Q: The target is the SSB domain of single-stranded DNA-binding protein 3 from Clostridium acetobutylicum: MNKVVLIGRLTKDPELKFTPGTGTAVASFTLAVDRRFKKEGQQEADFIPIVVWGKQAESTANYMSKGKLMGVSGRIQTRSYDAKDGTRRYVTEIVAEEVQFLE

The starting design is a 71-residue minibinder: DRYLRLAARLVKNSKNETTAAEFLTVLLEDLAASTSRREADRTYRKMERLFTDPEAKRYFRREVREILRRA

Folding the sequences together gives this model.
């Protein structure tokens, strides 16, 4: 089972791109998700990278902006790539299956 | 009141009512932590009425029961 359900606020406007071959829309953004138990001196939210594909990506970019509340249902995905400096980089992100615009 | 507005939006906009119930479990945790047991119970009953699909209702009831058991 690989399932994530999140509600949080965008830290910045979504970045919308289109793939070179198929022209498929991809939206990328970070969701700030408040922690249930907040302690003085500790980070009060988790910052979760989200990727949305297709028509939902376009809708997200059209309706959402920094600070707005959003729901994301999807799965955790890991990937890697070679950075320009020659190092191997590893990314963990949420690939959205369904999004909800709550503000 | 805020929780009910969010719940109504989630039920209306989700692909299916089961997915809406999954989103609502996130809200139920926050609701249980932020209000009295009596007020949470009233809100839970109102939220349940939003669902028309029996499977989504059963899932929602189960999740509410689990959250209240842990409280």
């Amino acid at each position: 089972m690989n399932k994530v359900v999140l509600i949080g606020r965008l830290t910045k406007d979504p970045e919308l791109k289109f793939t070179p071959g198929t022209g498929t829309a991809v939206a990328s953004f970070t969701l700030a998700v408040d922690r249930r138990f907040k302690k003085e001196g500790q980070q009060e939210a988790d910052f979760i990278p989200i990727v949305v594909w297709g028509k939902q990506a376009e809708s997200t970019a059209n309706y959402m902006s920094k600070g707005k509340l959003m729901g994301v249902s999807g799965r955790i995905q890991t990937r890697s790539y070679d950075a320009k400096d020659g190092t191997r980089r590893y990314v963990t992100e949420i690939v959205a299956e369904e999004v909800q615009f709550l503000e | 009141d805020r929780y009910l507005r969010l719940a109504a939006r989630l039920v209306k906009n989700s692909k299916n009512e089961t997915t809406a119930a999954e989103f609502l479990t996130v809200l139920l945790e926050d609701l249980a932590a932020s209000t009295s047991r009596r007020e949470a119970d009233r809100t839970y009953r109102k939220m349940e009425r939003l669902f028309t699909d029996p499977e989504a209702k059963r899932y929602f009831r189960r999740e509410v029961r689990e959250i209240l058991r842990r409280a």

How does it sit?

A: Every structure and outcome here is computed rather than measured. The binder's first helix lies against target L69 and Q100 through L102, and the following loop meets target E98. Its second helix crosses the target's strands, setting F23 on target V5, G71, V72, S73 and Q100, and V26 and L27 on target I7. Residues not marked "target" are the binder's.

Q: Does combining L10I, S14A and R70Q strengthen its hold?

A: Yes, predicted binding strengthens slightly, making this the running best. In helix 1, I10 still touches target L102 and makes a backbone hydrogen bond to target Q100, while N13 loses one. Loop residue A14 gives up serine's hydrogen bonds to target E98 and Q100. Position 70 has no lasting contact. No single mutation can take credit.

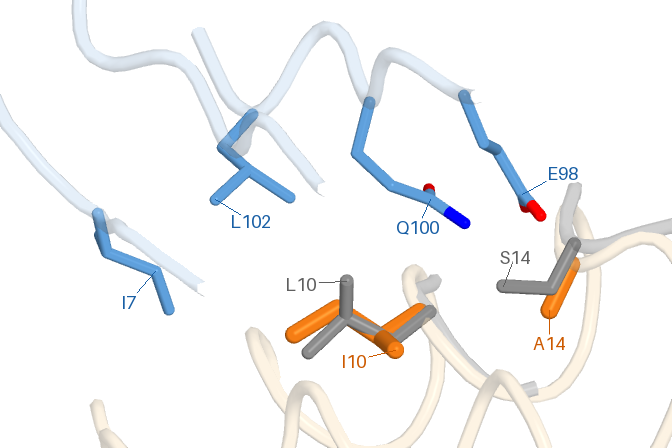
L10I and S14A near target E98, Q100 and L102, with old side chains gray, new ones orange and target residues blue. Only one of the repeated predictions is pictured each time, with dashes for its possible hydrogen bonds; the text counts only contacts that most of the models share.

Q: Does K15R weaken or strengthen binding?

A: Neither; predicted binding is steady, so the running best stands. Arginine keeps this loop position positive and repeats lysine's hydrogen bonds with target E97 and E98.

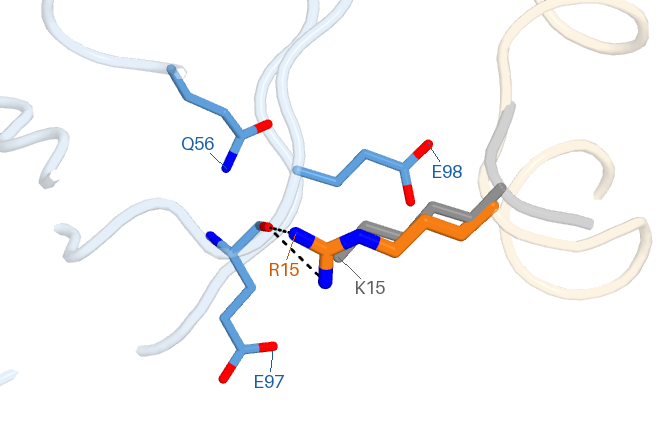
K15R near target Q56, E97 and E98.

Q: Is K15R with E29D enhancing, neutral or detrimental?

A: Enhancing, as modelled, and both carry forward. K15R alone is neutral, which points to E29D in helix 2. Aspartate is shorter, but both acids form a salt bridge with target R36, so the contacts don't explain the gain.

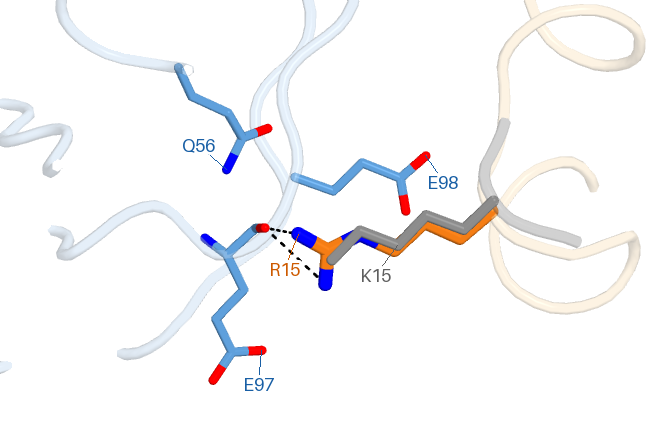
K15R beside target Q56, E97 and E98.

Q: I only have budget for improvements. Does L6Y with D30Y and S34R qualify?

A: It qualifies; predicted binding rises, and all three stay. In helix 1, Y6 keeps leucine's contact with target L69, reaches target L102 and hydrogen-bonds to target E103. In helix 2, previously unengaged position 30 now rests on target D34, while R34 approaches the like-charged target K38. The larger rings plausibly cover more surface, though their contributions aren't separated.

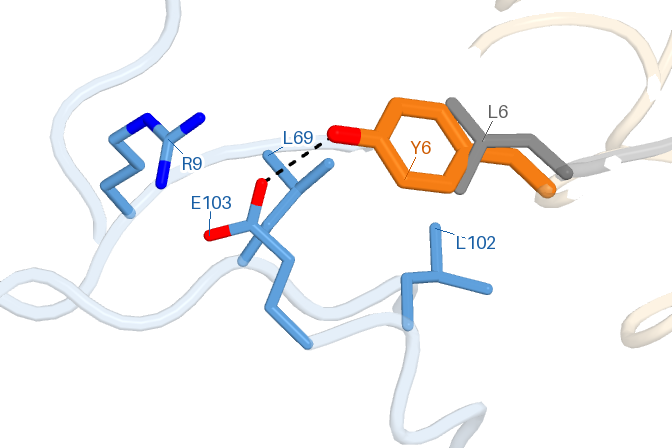
L6Y near target R9, L69, L102 and E103.

Q: What is your best estimate for N13T, F23H and D29Q?

A: They weaken binding greatly, by this estimate, and are dropped. The binder can no longer be placed reliably. Polar histidine may suit F23's largely nonpolar patch poorly, but D29's charge goes too, and N13, which only grazed the target, also changes.

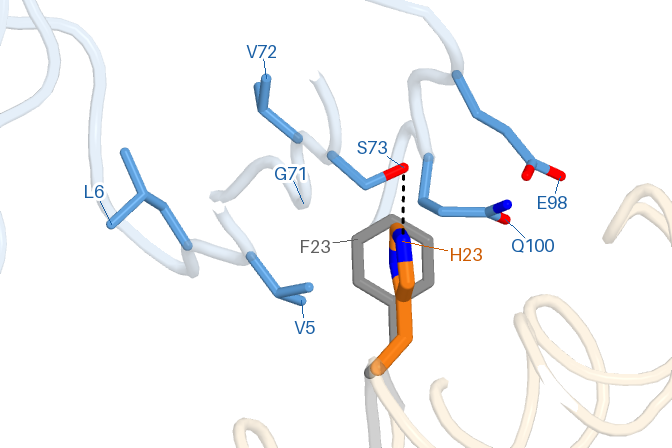
F23H near target V5, G71, V72 and S73.

Q: Does D29Y strengthen the binder's hold?

A: Yes, predicted binding strengthens, giving a new running best. Tyrosine gives up the salt bridge but still lies against target R36, and E22 gains contact with target V5. An aromatic face may suit arginine's flat, charged group better than an acid does here.

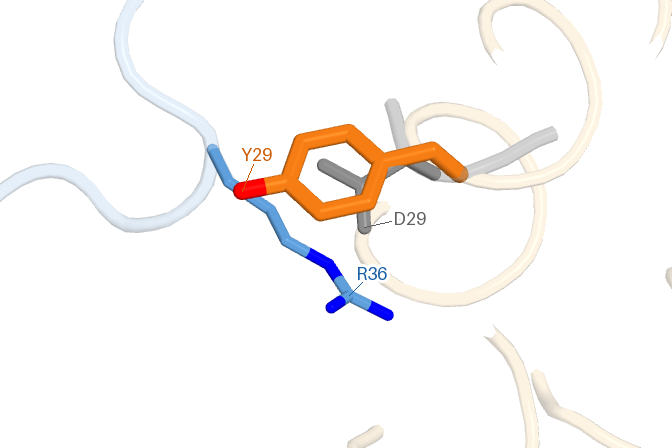
D29Y beside target R36.

Q: Do A32Q and A71E weaken or strengthen binding?

A: They weaken it in the prediction and are discarded. Q32 in helix 2 hydrogen-bonds to target R36, which alanine only brushed, and terminal E71 grazes target F37. However, R34 loses a salt bridge it makes with target D34 in the running best, which may outweigh the added contacts.

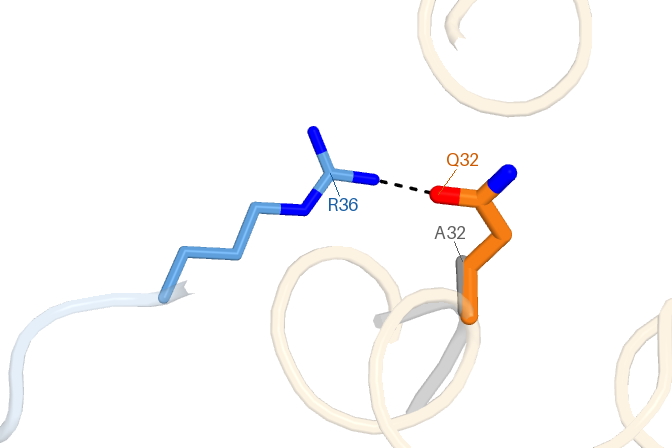
A32Q beside target R36.

Q: How would you classify T25A with A71Q?

A: Neutral for predicted affinity, so neither is kept. Position 25 in helix 2 stays unengaged. Q71 gains a hydrogen bond to target R36, but A33 loses contact with target F37, possibly an even trade.

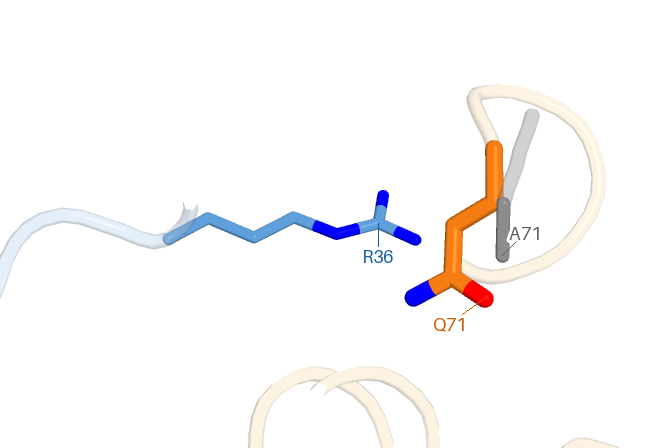
A71Q beside target R36.

Q: Does Y44F earn a place in my budget?

A: It doesn't; predicted binding falls, so Y44 stays. Neither ring engages the target steadily from helix 3, yet A33 loses contact with target F37. The hydroxyl might support the binder's own shape, though the contacts can't establish that.

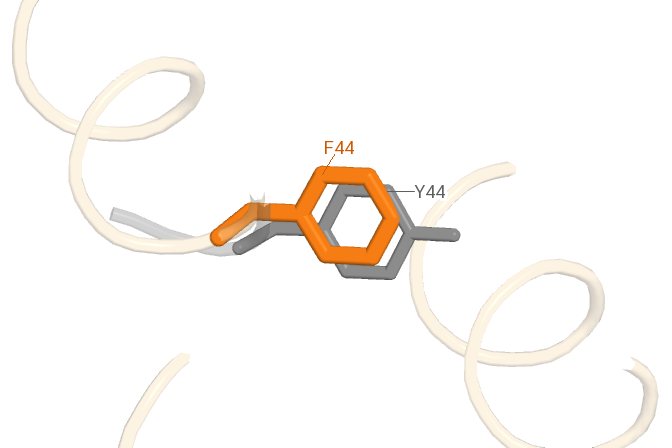
Y44F, with no target residue close enough to draw.

Q: What would you expect from A8R, R9K and Y29D?

A: Slightly weaker binding, by this estimate, so the running best holds. In helix 1, position 8 stays unengaged, and K9 loses arginine's hydrogen bond to the backbone of target F101. D29 regains the salt bridge to target R36 but sacrifices the ring. Either loss could matter.

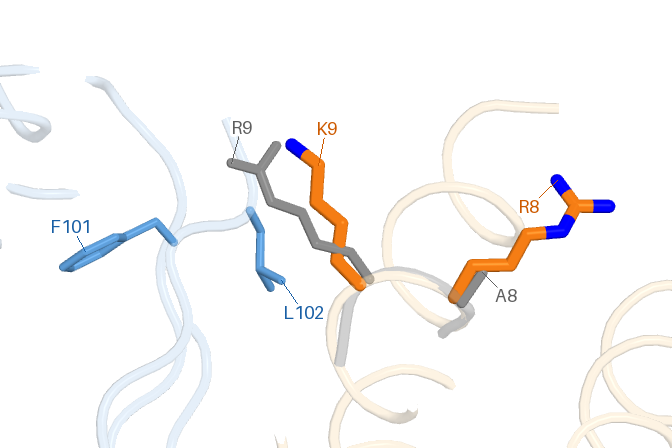
R9K and A8R with target F101 and L102.

Q: Do F23N and Y30K strengthen the hold?

A: No, predicted binding gets far weaker, and both are rejected. No dependable binding arrangement emerges. The variant removes F23's ring from the strands and Y30's from target D34, whose backbone it also hydrogen-bonds in the running best, so the blame can't be divided.

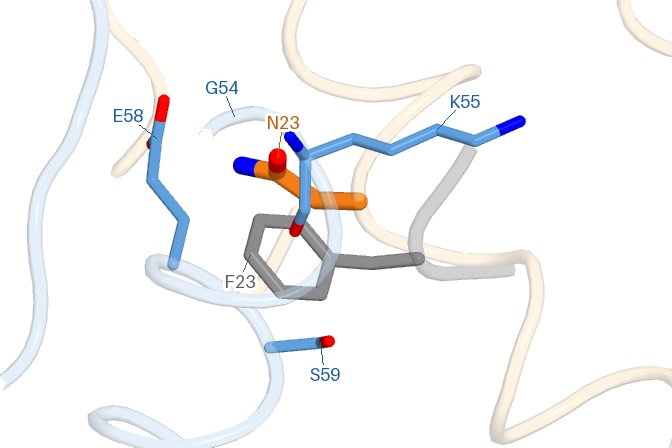
F23N near target G54, K55, E58 and S59, with the old binder laid onto the new pose.

Q: Do K12R, Y29E and D41K weaken or strengthen binding?

A: They weaken it, as modelled, and none is kept. Positions 12 and 41, in helices 1 and 3, make no lasting contact either way. E29 forms a salt bridge with target R36, but A33 loses touch with that arginine and Y30 loses its hydrogen bond. This fits a preference for tyrosine at 29.

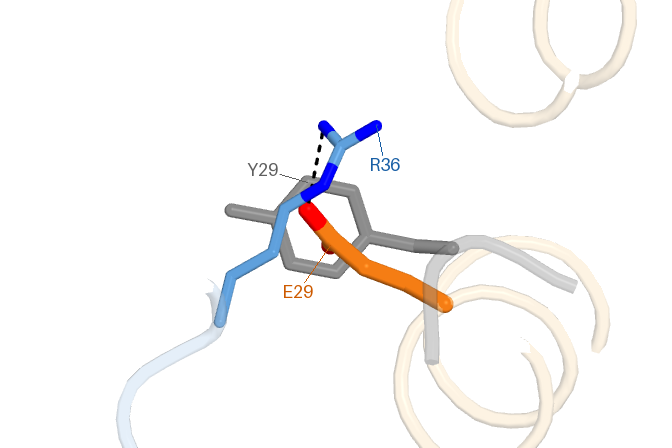
Y29E beside target R36.

Q: Is Y6L with Y29D enhancing, neutral or detrimental?

A: Strongly detrimental to predicted affinity, so both tyrosines stay. L6 only skims target L69 and L102 and loses target E103, while D29 swaps the ring for a salt bridge. The drop exceeds the earlier gain from D29Y, suggesting that Y6 matters too.

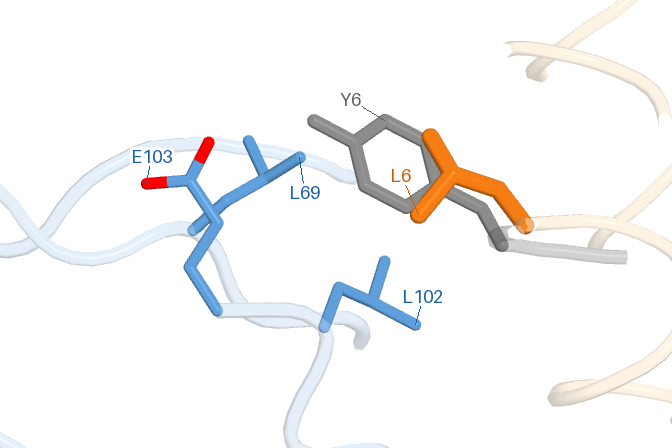
Y6L near target L69, L102 and E103.

Q: Does Y6I with I10L and A71Q qualify for my budget?

A: It doesn't; predicted binding drops sharply, and the running best remains. I6 touches target L69 and L102 but loses tyrosine's packing and hydrogen bond with target E103. L10 keeps the same partners and Q71 merely brushes target R36, so position 6 is the likeliest cause.

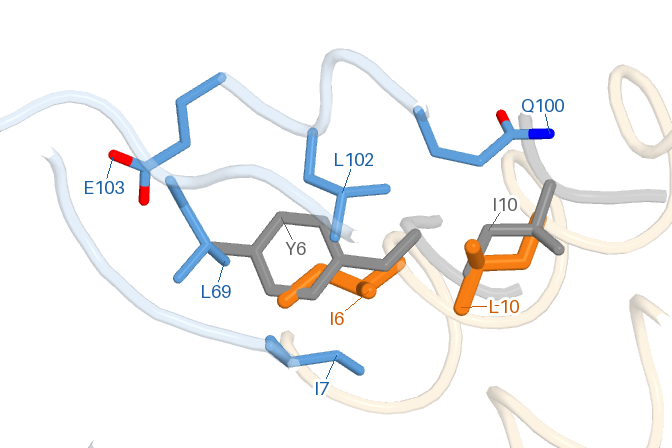
Y6I and I10L near target L69, Q100, L102 and E103.

Q: What is your estimate for Y6F, Y29E and A33Q?

A: Much weaker binding is expected, so none carries forward. Lacking the hydroxyl, F6 loses the hydrogen bond to target E103, and it also leaves target L69. E29 pairs with target R36, while Q33 in helix 2 loses alanine's close fit against target R36 and F37. All three could contribute.

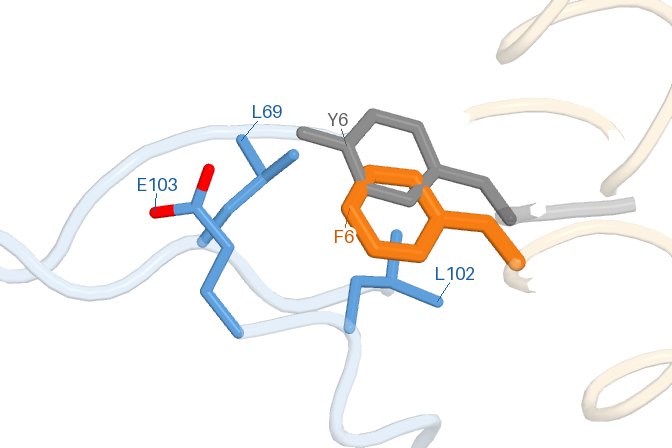
Y6F near target L69, L102 and E103.

Q: Do A14K, F23N and A71S strengthen the hold?

A: No, predicted binding is far weaker, and the variant is dropped. Its placement becomes uncertain. Both alanines had only glancing contacts, so losing F23's broad packing is the likeliest explanation.

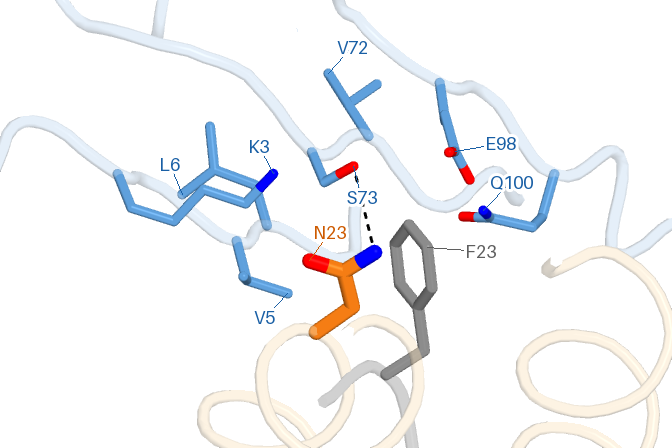
F23N near target V5, V72, S73, E98 and Q100.

Q: Do Y6D, F23S and Y29Q weaken or strengthen binding?

A: They weaken predicted binding severely, leaving the running best unchanged. Three interface rings become smaller polar or charged groups, probably removing too much packing, and no trustworthy placement remains.

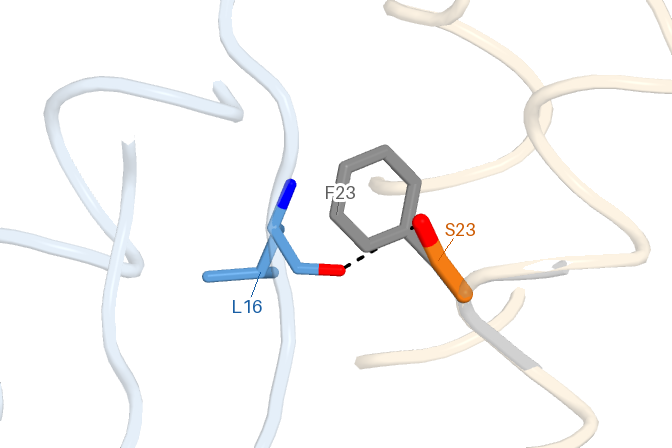
F23S near target L16, with the old binder laid onto the new pose.

Q: Which design is best overall?

A: The variant carrying L6Y, L10I, S14A, K15R, E29Y, D30Y, S34R and R70Q: DRYLRYAARIVKNARNETTAAEFLTVLLYYLAARTSRREADRTYRKMERLFTDPEAKRYFRREVREILRQA

It is predicted to bind far better than the start, with moderate confidence in its interface.

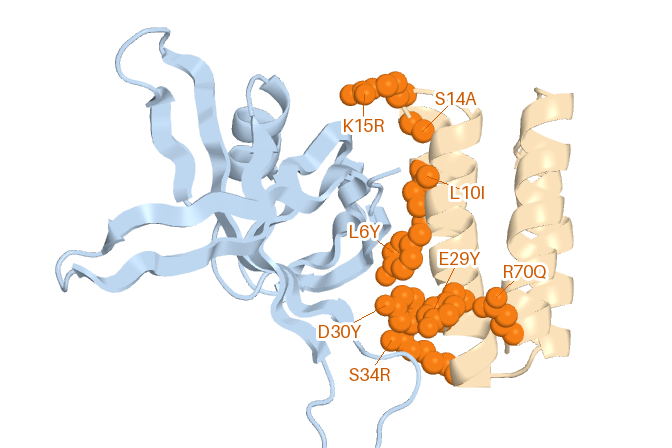
The final complex, with the target pale blue, the binder pale orange and side chains that differ from the start as orange spheres.

Q: What does this target want from a binder?

A: The predictions favor a nonpolar center: F23 on the strands around target V5 and G71 through S73, with V26 and L27 on target I7. They favor tyrosines on either side, with Y6 offering a ring and a hydrogen bond near target L102 and E103, and Y29 lying against target R36. Y30 and R34 engage target D34, though neither is tested alone. Small A33 fits against target R36 and F37, R9 hydrogen-bonds to the backbone of target F101, and acidic E22 pairs with target K3.

The predictions disfavor polar replacements for F23 and giving up tyrosine at 6, although those mutations always come with others. They also disfavor trading Y29 for an acid, despite the salt bridge, and removing Y44's hydroxyl, even though it lies away from the interface.